The target is CD209 antigen-like protein E from Cyprinoidei.

Target sequence: MKNWSDSRQFCRDHGADLVIIKSKEKQSRVYSFIKENMGVSVWIGLSDIEIEGNMKWVDNSPLKEGFWLKGEPNDNGGNEDCVLMNTNPDLNNWNDISCSEKGRILCE

Starting nanobody, numbered sequentially along the chain: QVQLQESGGGLVQAGGSLRLSCAASGNIFIIYFMGWYRQAPGKEREFVAGISIFGPKYADSVKGRFTISRDNAKNTVYLQMNSLKPEDTAVYYCAAFLVFSESPYWGQGTQVTVSS

Structure prediction before any mutation:
């Protein structure tokens, strides 16, 4: 398990990047994969590392629609927040946590 | 653990085509990404193309010429290489990325030589 930045770097070192989710269809496909094959939360390619409070995908596009857990995002994750997707079947299953936390890697 | 076997390399004239195959065996259900990488003499290994359940990805230098595909029934990834150039000459390696693993699994490589 790695923090968000190290997880992203692992993907980038191999020509990939962390997964990006800009549609409900993609959200559903990512969820199905992690539930079927991993059973654990994964980092997704979304953070506010560059500008606090401004979530941005690893392809530099801004966040438009999110699939957040109830009560998320909450600004209690500290100065840098990174996004995990958990295995909650409610497809609203993103959680913002400290980028220094450890999570599992999913490259695309 | 996973084992990877590349095949399909060889000698071809510039402008020609080759199709590489990478067959995976072992604990294949935990592979989330498979990629092709190449290394020319004296150069670092570089990404060529990769594929996940979310689709293919290509290095800029091969877009429009190479196509990656996957046959899930055979657990095999293919690299169709068209319009080959001498600068495509390299050893081509397949790699598989597994859930819970901290490093990819590599094949032994297959030589591609493109003559002018």
């Amino acid at each position: 398990m790695k923090n968000w930045s190290d997880s992203r770097q692992f993907c980038r070192d191999h020509g990939a990047d962390l997964v990006i989710i800009k549609s409900k269809e993609k959200q559903s496909r990512v969820y199905s994969f992690i539930k079927e094959n991993m059973g654990v939360s994964v980092w997704i390619g979304l953070s506010d590392i560059e500008i606090e409070g401004n979530m941005k995908w690893v392809d530099n596009s801004p966040l438009k629609e999110g699939f957040w857990l109830k009560g998320e995002p909450n600004d209690n994750g500290g100065n840098e927040d990174c996004v995990l997707m958990n295995t909650n079947p409610d497809l609203n299953n993103w959680n913002d946590i400290s980028c220094s936390e450890k999570g599992r890697i999913l490259c695309e | 653990q996973v084992q990877l076997q590349e095949s399909g390399g060889g000698l071809v004239q510039a402008g020609g085509s080759l199709r590489l195959s990478c067959a995976a065996s072992g604990n294949i259900f935990i592979i989330y990404f498979m990629g092709w990488y190449r290394q020319a003499p004296g150069k670092e290994r570089e990404f060529v193309a990769g594929i996940s359940i979310f689709g293919p990805k290509y290095a800029d230098s091969v877009k429009g010429r190479f196509t990656i595909s996957r046959d899930n029934a055979k657990n095999t990834v293919y690299l169709q290489m068209n319009s080959l150039k001498p600068e495509d000459t390299a050893v081509y390696y397949c790699a598989a990325f597994l859930v819970f693993s901290e490093s990819p699994y590599w094949g032994q490589g297959t030589q591609v030589t493109v003559s002018s």

All structures and binding effects described here are computed predictions, not measurements.

## Variant 1: positions 97 and 104

The binder's CDR3 takes two replacements, phenylalanine 97 to histidine and proline 104 to methionine. Both original residues rest against Phe10 and His14 on a target helix. Given this pair, the variant is expected to fall far short of the starting sequence in binding. No reliable complex emerges, so the start remains the parent sequence. A polar ring and a long, flexible side chain may together fit this aromatic patch poorly.

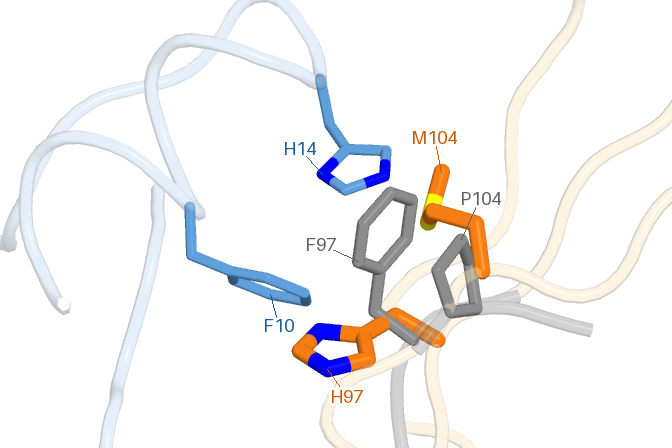
Phenylalanine 97 to histidine and proline 104 to methionine beside target Phe10 and His14, with old side chains gray, new ones orange and target residues blue. In every panel, a dashed line is a polar contact in that particular model; a bond that most other predictions lack is treated as absent in the text.

## Variant 2: positions 57 and 102

The replacements are lysine 57 to arginine in CDR2 and glutamate 102 to aspartate in CDR3. Lys57 touches target Gly15 and Ala16, hydrogen-bonding to the Gly15 backbone. Glu102 bonds to the backbone of target Met1 and forms a salt bridge with Lys2. Once both are in the sequence, predicted affinity is higher, and this variant becomes the parent.

Arg57 stays against Ala16 and bonds to the Glu108 backbone instead. Asp102 keeps the Met1 bond but loses the salt bridge. Arginine's reach and extra hydrogen-bond donors may suit these target loops, though neither replacement is tested alone.

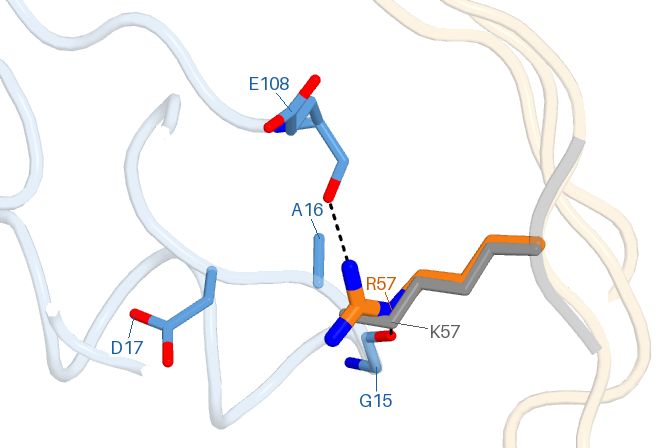
Lysine 57 to arginine, with target Gly15, Ala16, Asp17 and Glu108.

## Variant 3: positions 54, 97 and 104

This variant changes phenylalanine 54 to leucine, phenylalanine 97 to valine and proline 104 to histidine. Phe54, in CDR2, nestles among target Val19, Lys26, Arg29, Val30 and Glu108, while the other two cover Phe10 and His14. The model expects greatly diminished binding, and the parent stays. The binder finds no dependable placement, perhaps because two separate patches lose nonpolar surface at once.

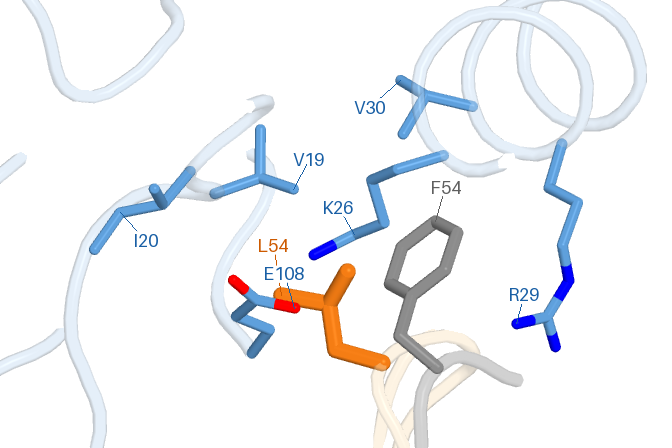
Phenylalanine 54 to leucine, laid onto the parent's pose, with target Val19, Lys26, Arg29, Val30 and Glu108.

## Variant 4: positions 53 and 104

The replacements are isoleucine 53 to valine and proline 104 to alanine. Ile53, in CDR2, makes a backbone hydrogen bond to target Arg29 and leans on target Phe33. Pro104 meets Phe10 and His14. With these in place, the binder plausibly binds much worse in the model, so neither is kept.

Val53 preserves both interactions, but Ala104 only grazes its partners. Binder Phe54 gains target Phe33 and Leu106, and Phe97 gains Cys107. Looser contact at the Phe10 helix may contribute, but the contacts hardly explain so large a drop.

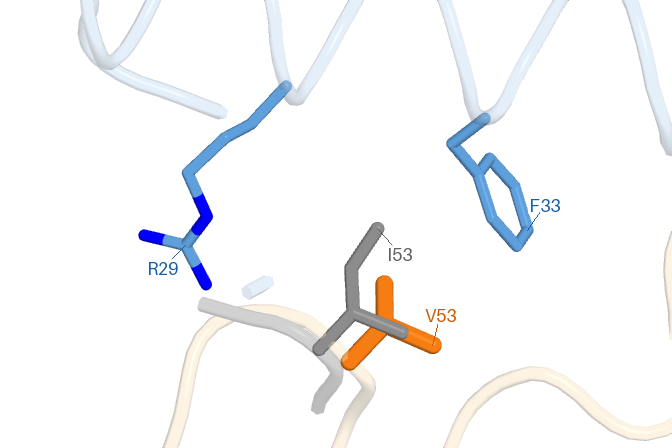
Isoleucine 53 to valine, with target Arg29 and Phe33.

## Variant 5: positions 33 and 52

Here the binder changes phenylalanine 33 to leucine in CDR1 and serine 52 to asparagine in CDR2. Its Phe33 lies against target Ala16 and Glu108, and Ser52 just brushes Glu108. From what the model says, the pair likely weakens binding severely, and it is dropped. The predicted arrangement is too uncertain to assign contacts. Losing a flat ring or crowding Glu108 could each be responsible.

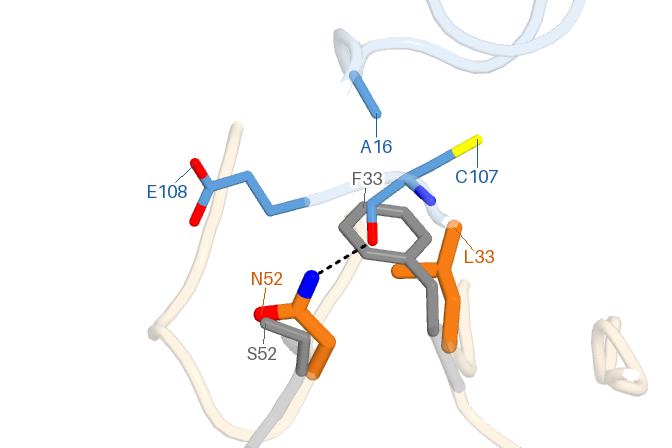
Phenylalanine 33 to leucine and serine 52 to asparagine, with target Ala16, Cys107 and Glu108.

## Variant 6: positions 57 and 100

The replacements are arginine 57 to glutamine and phenylalanine 100 to valine. Arg57 contacts target Ala16 and the Glu108 backbone, while Phe100, in CDR3, spans target Met38, Val40 and Arg104. Checked computationally, this looks like a major downgrade, and the parent is unchanged. No trustworthy complex forms. Both side chains become shorter and may no longer reach their partners.

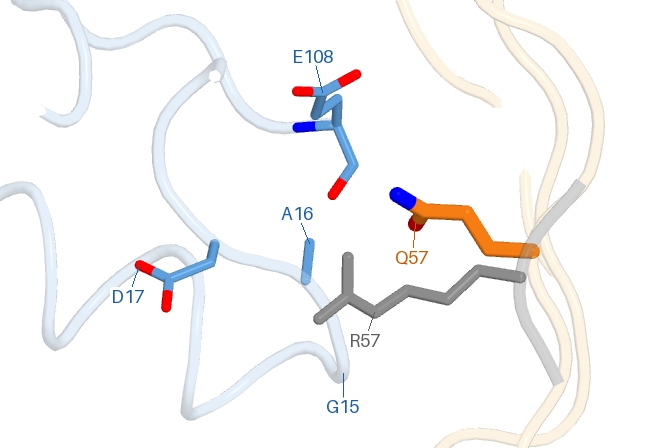
Arginine 57 to glutamine, with target Gly15, Ala16, Asp17 and Glu108.

## Variant 7: positions 32, 97 and 99

This variant changes tyrosine 32 to leucine, phenylalanine 97 to isoleucine and valine 99 to threonine. Tyr32, in CDR1, contacts target Phe33, Leu106 and Cys107. Phe97 meets Phe10 and His14, and Val99 meets target Phe33 and Met38. The variant is expected to bind far less well than the parent and is set aside. Its placement is unresolved. Removing two rings and adding a hydroxyl probably suits this largely hydrophobic surface poorly.

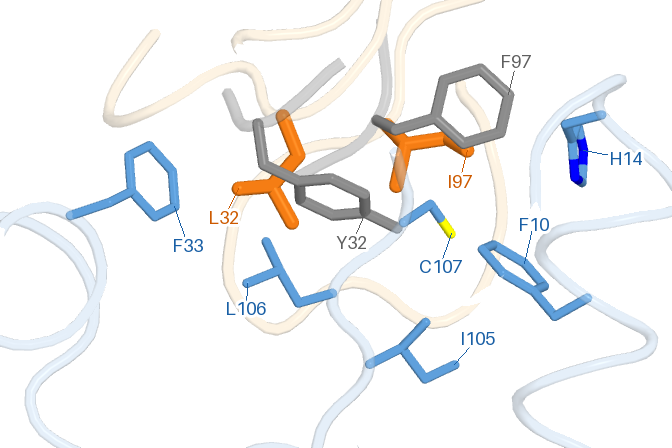
Tyrosine 32 to leucine and phenylalanine 97 to isoleucine, with target Phe10, His14, Phe33, Leu106 and Cys107.

## Variant 8: positions 31, 53 and 99

The replacements are isoleucine 31 to valine, isoleucine 53 to arginine and valine 99 to serine. All three originals touch target Phe33, Ile31 only faintly. Ile53 also bonds to Arg29, and Val99 reaches Met38. With these changes, predicted affinity is much lower, and the parent stands. The model cannot settle on a complex. Target Phe33 would lose nonpolar neighbors, and Arg53 may be repelled by target Arg29.

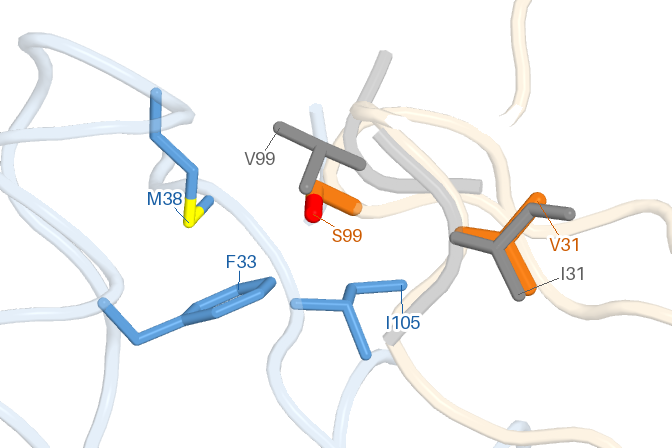
Valine 99 to serine and isoleucine 31 to valine, laid onto the parent's pose, with target Phe33, Met38 and Ile105.

## Variant 9: positions 32, 54 and 57

This variant changes tyrosine 32 to isoleucine, phenylalanine 54 to isoleucine and arginine 57 to leucine. The two rings occupy the target patches around Leu106 and Val30, respectively, and Arg57 bonds to the Glu108 backbone. The model expects sharply reduced binding, so nothing carries forward. No credible arrangement appears. Isoleucine may cover too little of either patch, and leucine's side chain cannot donate a hydrogen bond.

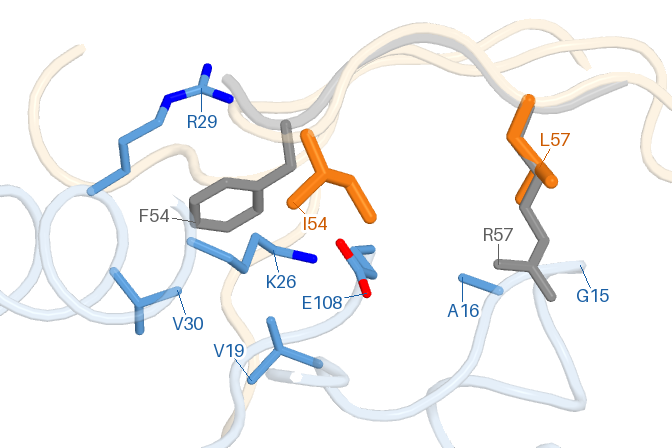
Phenylalanine 54 to isoleucine and arginine 57 to leucine, laid onto the parent's pose, with target Gly15, Ala16, Val19, Arg29, Val30 and Glu108.

## Variant 10: positions 29, 32 and 54

The replacements are phenylalanine 29 to tyrosine, tyrosine 32 to phenylalanine and phenylalanine 54 to aspartate. Phe29, in CDR1, skims target Asn37. Tyr32 meets target Phe33, Leu106 and Cys107, and Phe54 fills the site by Val19 and Val30. The modelled binder plausibly binds far worse, and the parent is retained. Its position on the target is uncertain. Asp54 is the likeliest cause, since burying a charge beside valines is costly even with Lys26 and Arg29 nearby.

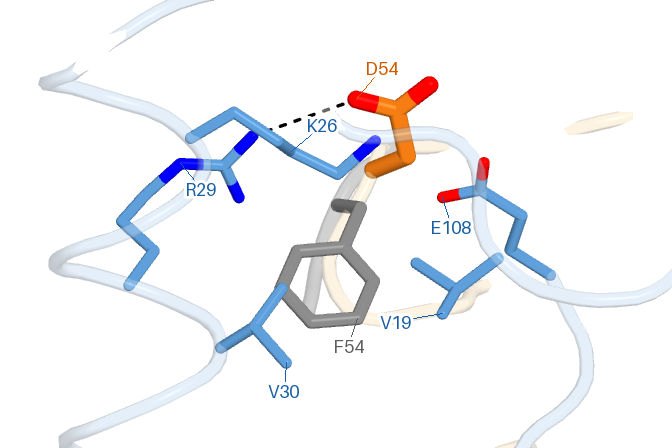
Phenylalanine 54 to aspartate, with target Val19, Lys26, Arg29, Val30 and Glu108.

## Variant 11: positions 28, 29 and 53

This variant changes isoleucine 28 to threonine, phenylalanine 29 to serine and isoleucine 53 to valine. Ile28 has no lasting target contact, Phe29 grazes Asn37, and Ile53 engages Arg29 and target Phe33. According to the model, the set likely diminishes binding, and it is not adopted.

Thr28 remains free of the target, and Ser29 brushes Phe33 and Asn37. Val53 keeps its backbone bond but loses target Phe33, while Ser52 settles against Glu108. Thinner cover over target Phe33, or an altered CDR1 shape, may explain the decline.

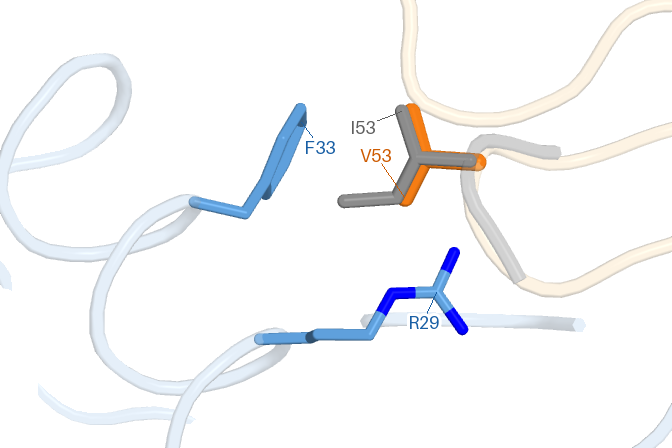
Isoleucine 53 to valine, with target Arg29 and Phe33.

## Variant 12: positions 53, 97 and 104

The replacements are isoleucine 53 to valine, phenylalanine 97 to leucine and proline 104 to alanine. Ile53 engages target Arg29 and Phe33, and the other two share Phe10 and His14. In the calculation this looks like an upgrade, and all three enter the parent sequence.

Val53 keeps both interactions. Leu97 contacts Phe10, His14 and Cys107, Ala104 rests on His14, and Phe54 gains Leu106. Only Leu97 separates this variant from variant 4, so it makes the difference in this background. Leucine may let CDR3 sit closer to the helix while remaining hydrophobic. Valine and isoleucine, which branch nearer the backbone, may fit differently, although both were tried with other changes.

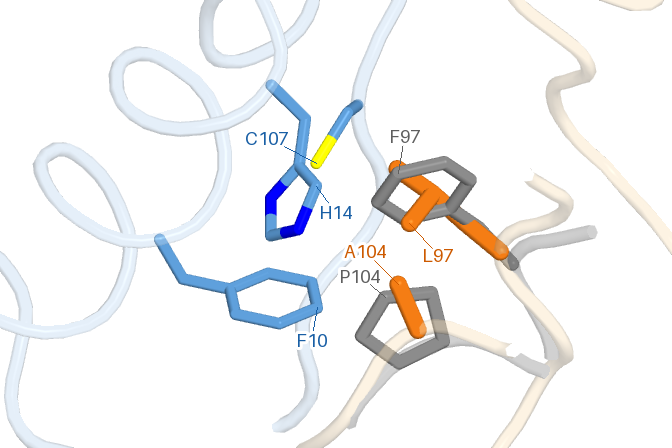
Phenylalanine 97 to leucine and proline 104 to alanine, with target Phe10, His14 and Cys107.

## Variant 13: positions 32 and 103

This variant changes tyrosine 32 to phenylalanine and serine 103 to methionine. Tyr32 lies against target Phe33, Leu106 and Cys107, and Ser103, in CDR3, only skims Phe10. Given these replacements, the variant is expected to surpass the parent in binding, and it takes the parent's place.

Phe32 retains those contacts and adds Ile105, while Met103 remains marginal. Shedding the hydroxyl may let the ring sit more snugly in a nonpolar site, though Met103 could contribute. Phe32 also appeared in variant 10, which points suspicion there toward the other replacements.

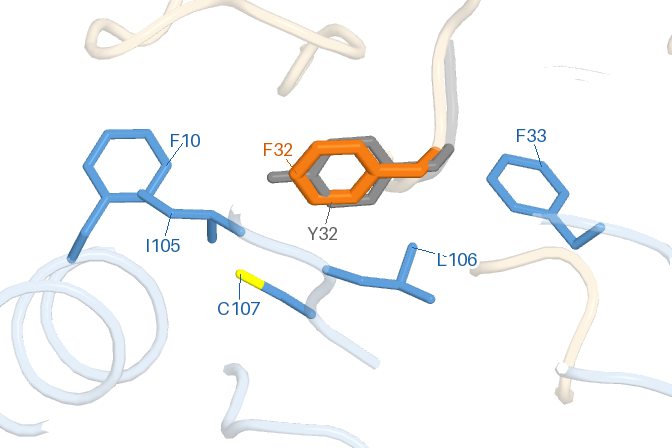
Tyrosine 32 to phenylalanine, with target Phe10, Phe33, Ile105, Leu106 and Cys107.

## Variant 14: positions 33 and 54

The binder's replacements are phenylalanine 33 to isoleucine and phenylalanine 54 to valine. The first ring covers target Ala16 and Glu108. The second now touches target Val19, Lys26, Arg29, Val30, Phe33 and Leu106. Once both are replaced, computed affinity is far lower, and the parent stays. No convincing complex remains, suggesting that small branched side chains cannot fill the space these rings occupy.

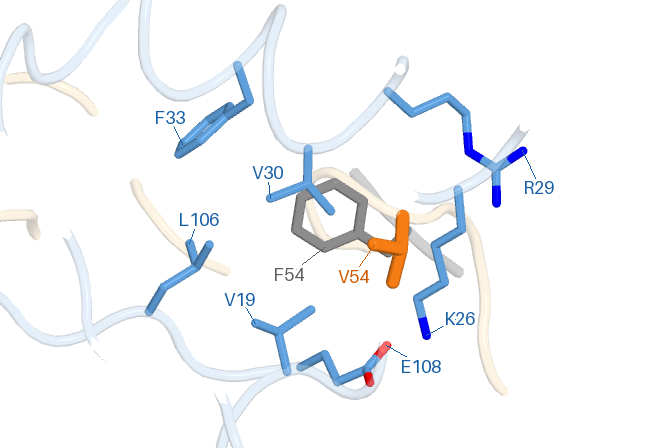
Phenylalanine 54 to valine, with target Val19, Lys26, Arg29, Val30, Phe33 and Leu106.

## Variant 15: positions 33 and 99

This variant changes the binder's phenylalanine 33 to arginine and valine 99 to methionine. The ring meets target Ala16 and Glu108, and Val99 meets target Phe33 and Met38. The model expects heavily diminished binding, so the pair is discarded.

Arg33 turns to bond with the His14 and Gly15 backbones, and Met99 trades Met38 for Asn37. Asp102 gains a salt bridge to Lys2, but binder Ile30, Phe32 and Phe54 lose Asn37, Ile105 and Arg29, respectively. The new polar bonds apparently do not repay the disturbed packing.

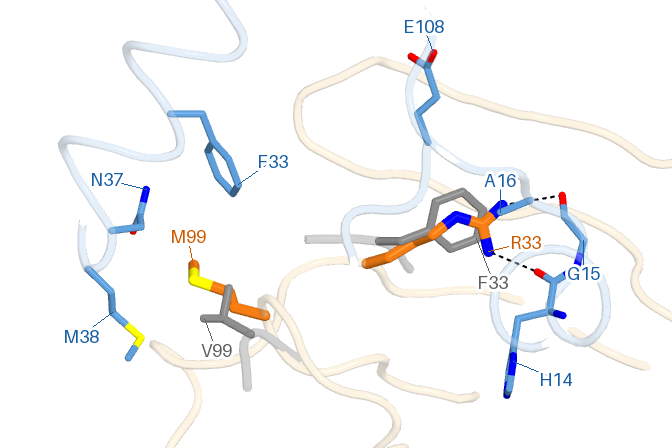
Phenylalanine 33 to arginine and valine 99 to methionine, with target His14, Gly15, Ala16, Phe33, Asn37, Met38 and Glu108.

## Variant 16: positions 52 and 100

The replacements are serine 52 to valine and phenylalanine 100 to leucine. Ser52 sits against target Glu108, and Phe100 covers Met38, Val40 and Arg104. With both in place, the binder plausibly binds much worse by prediction, and the parent holds. The complex is poorly defined. Valine may crowd Glu108, and leucine lacks a flat face to lay against methionine and arginine.

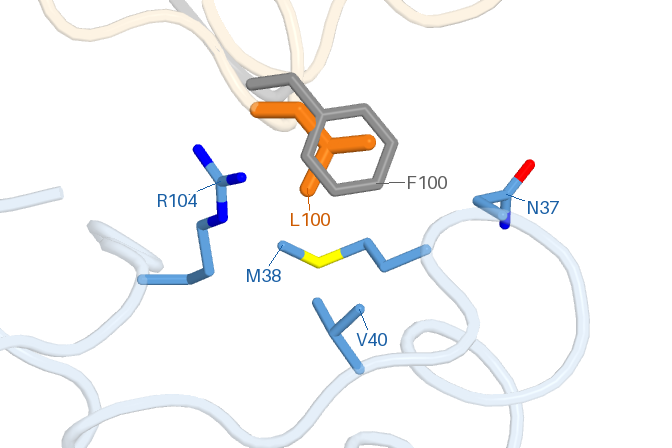
Phenylalanine 100 to leucine, with target Asn37, Met38, Val40 and Arg104.

## Variant 17: positions 100 and 104

This variant changes phenylalanine 100 to glutamate and alanine 104 to glycine. Phe100 contacts target Met38, Val40 and Arg104, and the binder's Ala104 contacts His14. From the modelling, the pair likely reduces binding greatly, and it is left behind.

Glu100 makes no stable contact, even with target Arg104 nearby, and Gly104 only grazes Phe10 and His14. Val99 gains a backbone bond to Arg104 and Ile30 reaches target Phe33, but Phe32 loses Ile105 and Asp102 loses Lys2. A complementary charge seems a poor substitute for the ring, and glycine may also loosen CDR3.

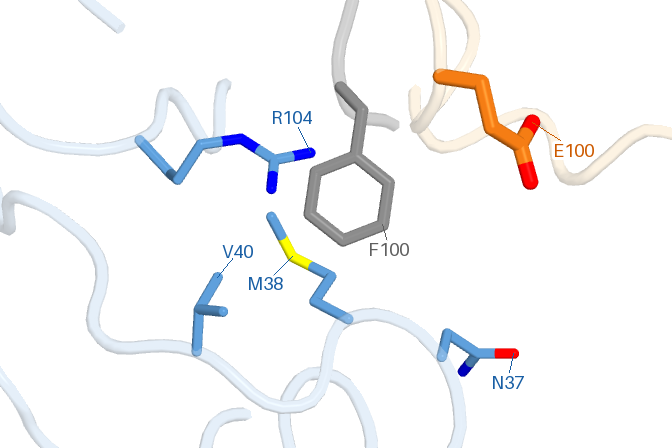
Phenylalanine 100 to glutamate, with target Asn37, Met38, Val40 and Arg104.

## Variant 18: positions 55 and 100

The replacements are glycine 55 to leucine in CDR2 and phenylalanine 100 to tyrosine. Gly55 has no regular target partner, while Phe100 spans Met38, Val40 and Arg104. Checked computationally, this looks like a wash, so the parent is kept.

Tyr100 holds Met38 and Arg104 and bonds to the Met38 backbone, but gives up Val40. Leu55 and Arg57 touch Glu108, and Ile30 reaches target Phe33. Arg57 loses the bond it makes to the Gly15 backbone in the current parent. Keeping an aromatic ring probably preserves the site, with gains and losses roughly cancelling.

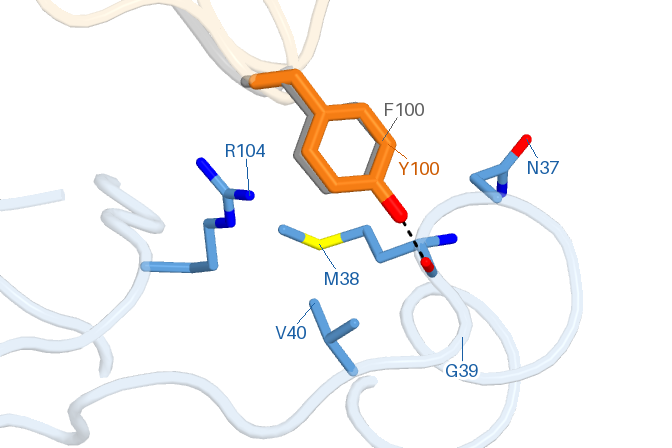
Phenylalanine 100 to tyrosine, with target Asn37, Met38, Gly39, Val40 and Arg104.

## Variant 19: positions 54 and 55

This variant changes phenylalanine 54 to glutamine and glycine 55 to tyrosine. Phe54 occupies the broad target site around Val19, Val30 and Leu106, and Gly55 makes no consistent contact. The variant is expected to fall well short of the parent in binding and is not kept. The model cannot place it reliably. Glutamine probably suits the hydrophobic site poorly, and a neighboring ring does not appear to compensate.

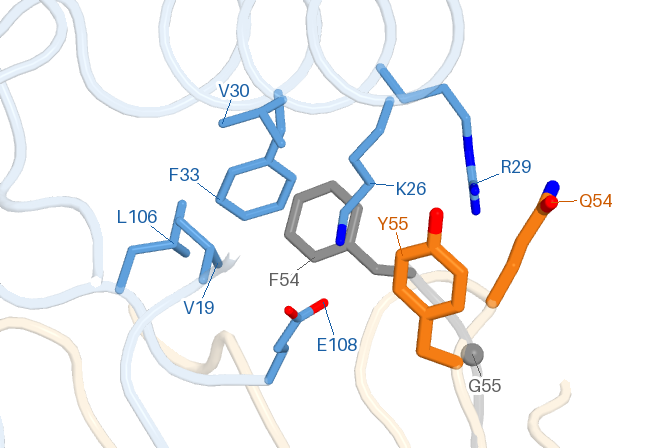
Phenylalanine 54 to glutamine and glycine 55 to tyrosine, laid onto the parent's pose, with target Val19, Lys26, Arg29, Val30, Phe33, Leu106 and Glu108.

## The resulting design

Variant 13 is the best overall, with a confidently modelled interface and much better predicted binding than the start. It carries Phe32, Val53, Arg57, Leu97, Asp102, Met103 and Ala104.

Final sequence: QVQLQESGGGLVQAGGSLRLSCAASGNIFIIFFMGWYRQAPGKEREFVAGISVFGPRYADSVKGRFTISRDNAKNTVYLQMNSLKPEDTAVYYCAALLVFSDMAYWGQGTQVTVSS

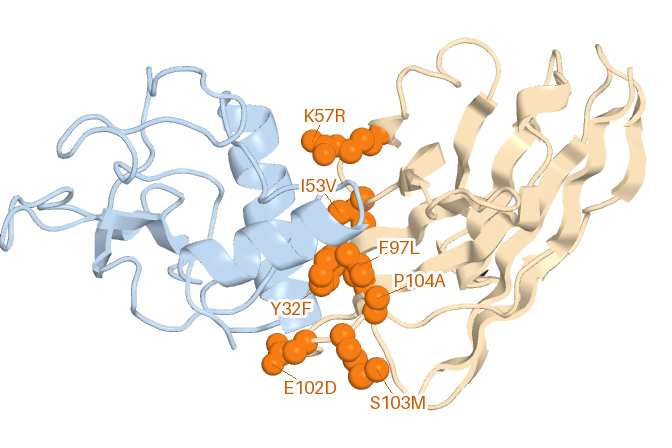
The final complex, with the target pale blue, the binder pale orange and side chains that differ from the start as orange spheres.

## What the target wants

The predictions favor broad hydrophobic contact, with aromatic rings at several binder positions. Phe54 fills the site around target Val19, Val30 and Leu106, binder Phe33 covers Ala16 and Glu108, and Phe32 meets target Phe33 and Ile105 through Cys107. Position 100 takes phenylalanine or tyrosine against Met38 and Arg104.

Smaller nonpolar residues complete the fit: Val53 and Val99 against target Phe33, and Leu97 paired with Ala104 at the Phe10 and His14 helix. Hydrogen bonds to the target backbone come from Arg57 to Gly15, Asp102 to Met1 and framework Tyr37, never varied here, to His14.

The predictions disfavor aliphatic or polar substitutes for the rings at 32, 33, 54 and 100, polar residues at 99, larger residues at 52, and trading packing for charge. Because every variant combines replacements, these preferences are inferences from the series as a whole.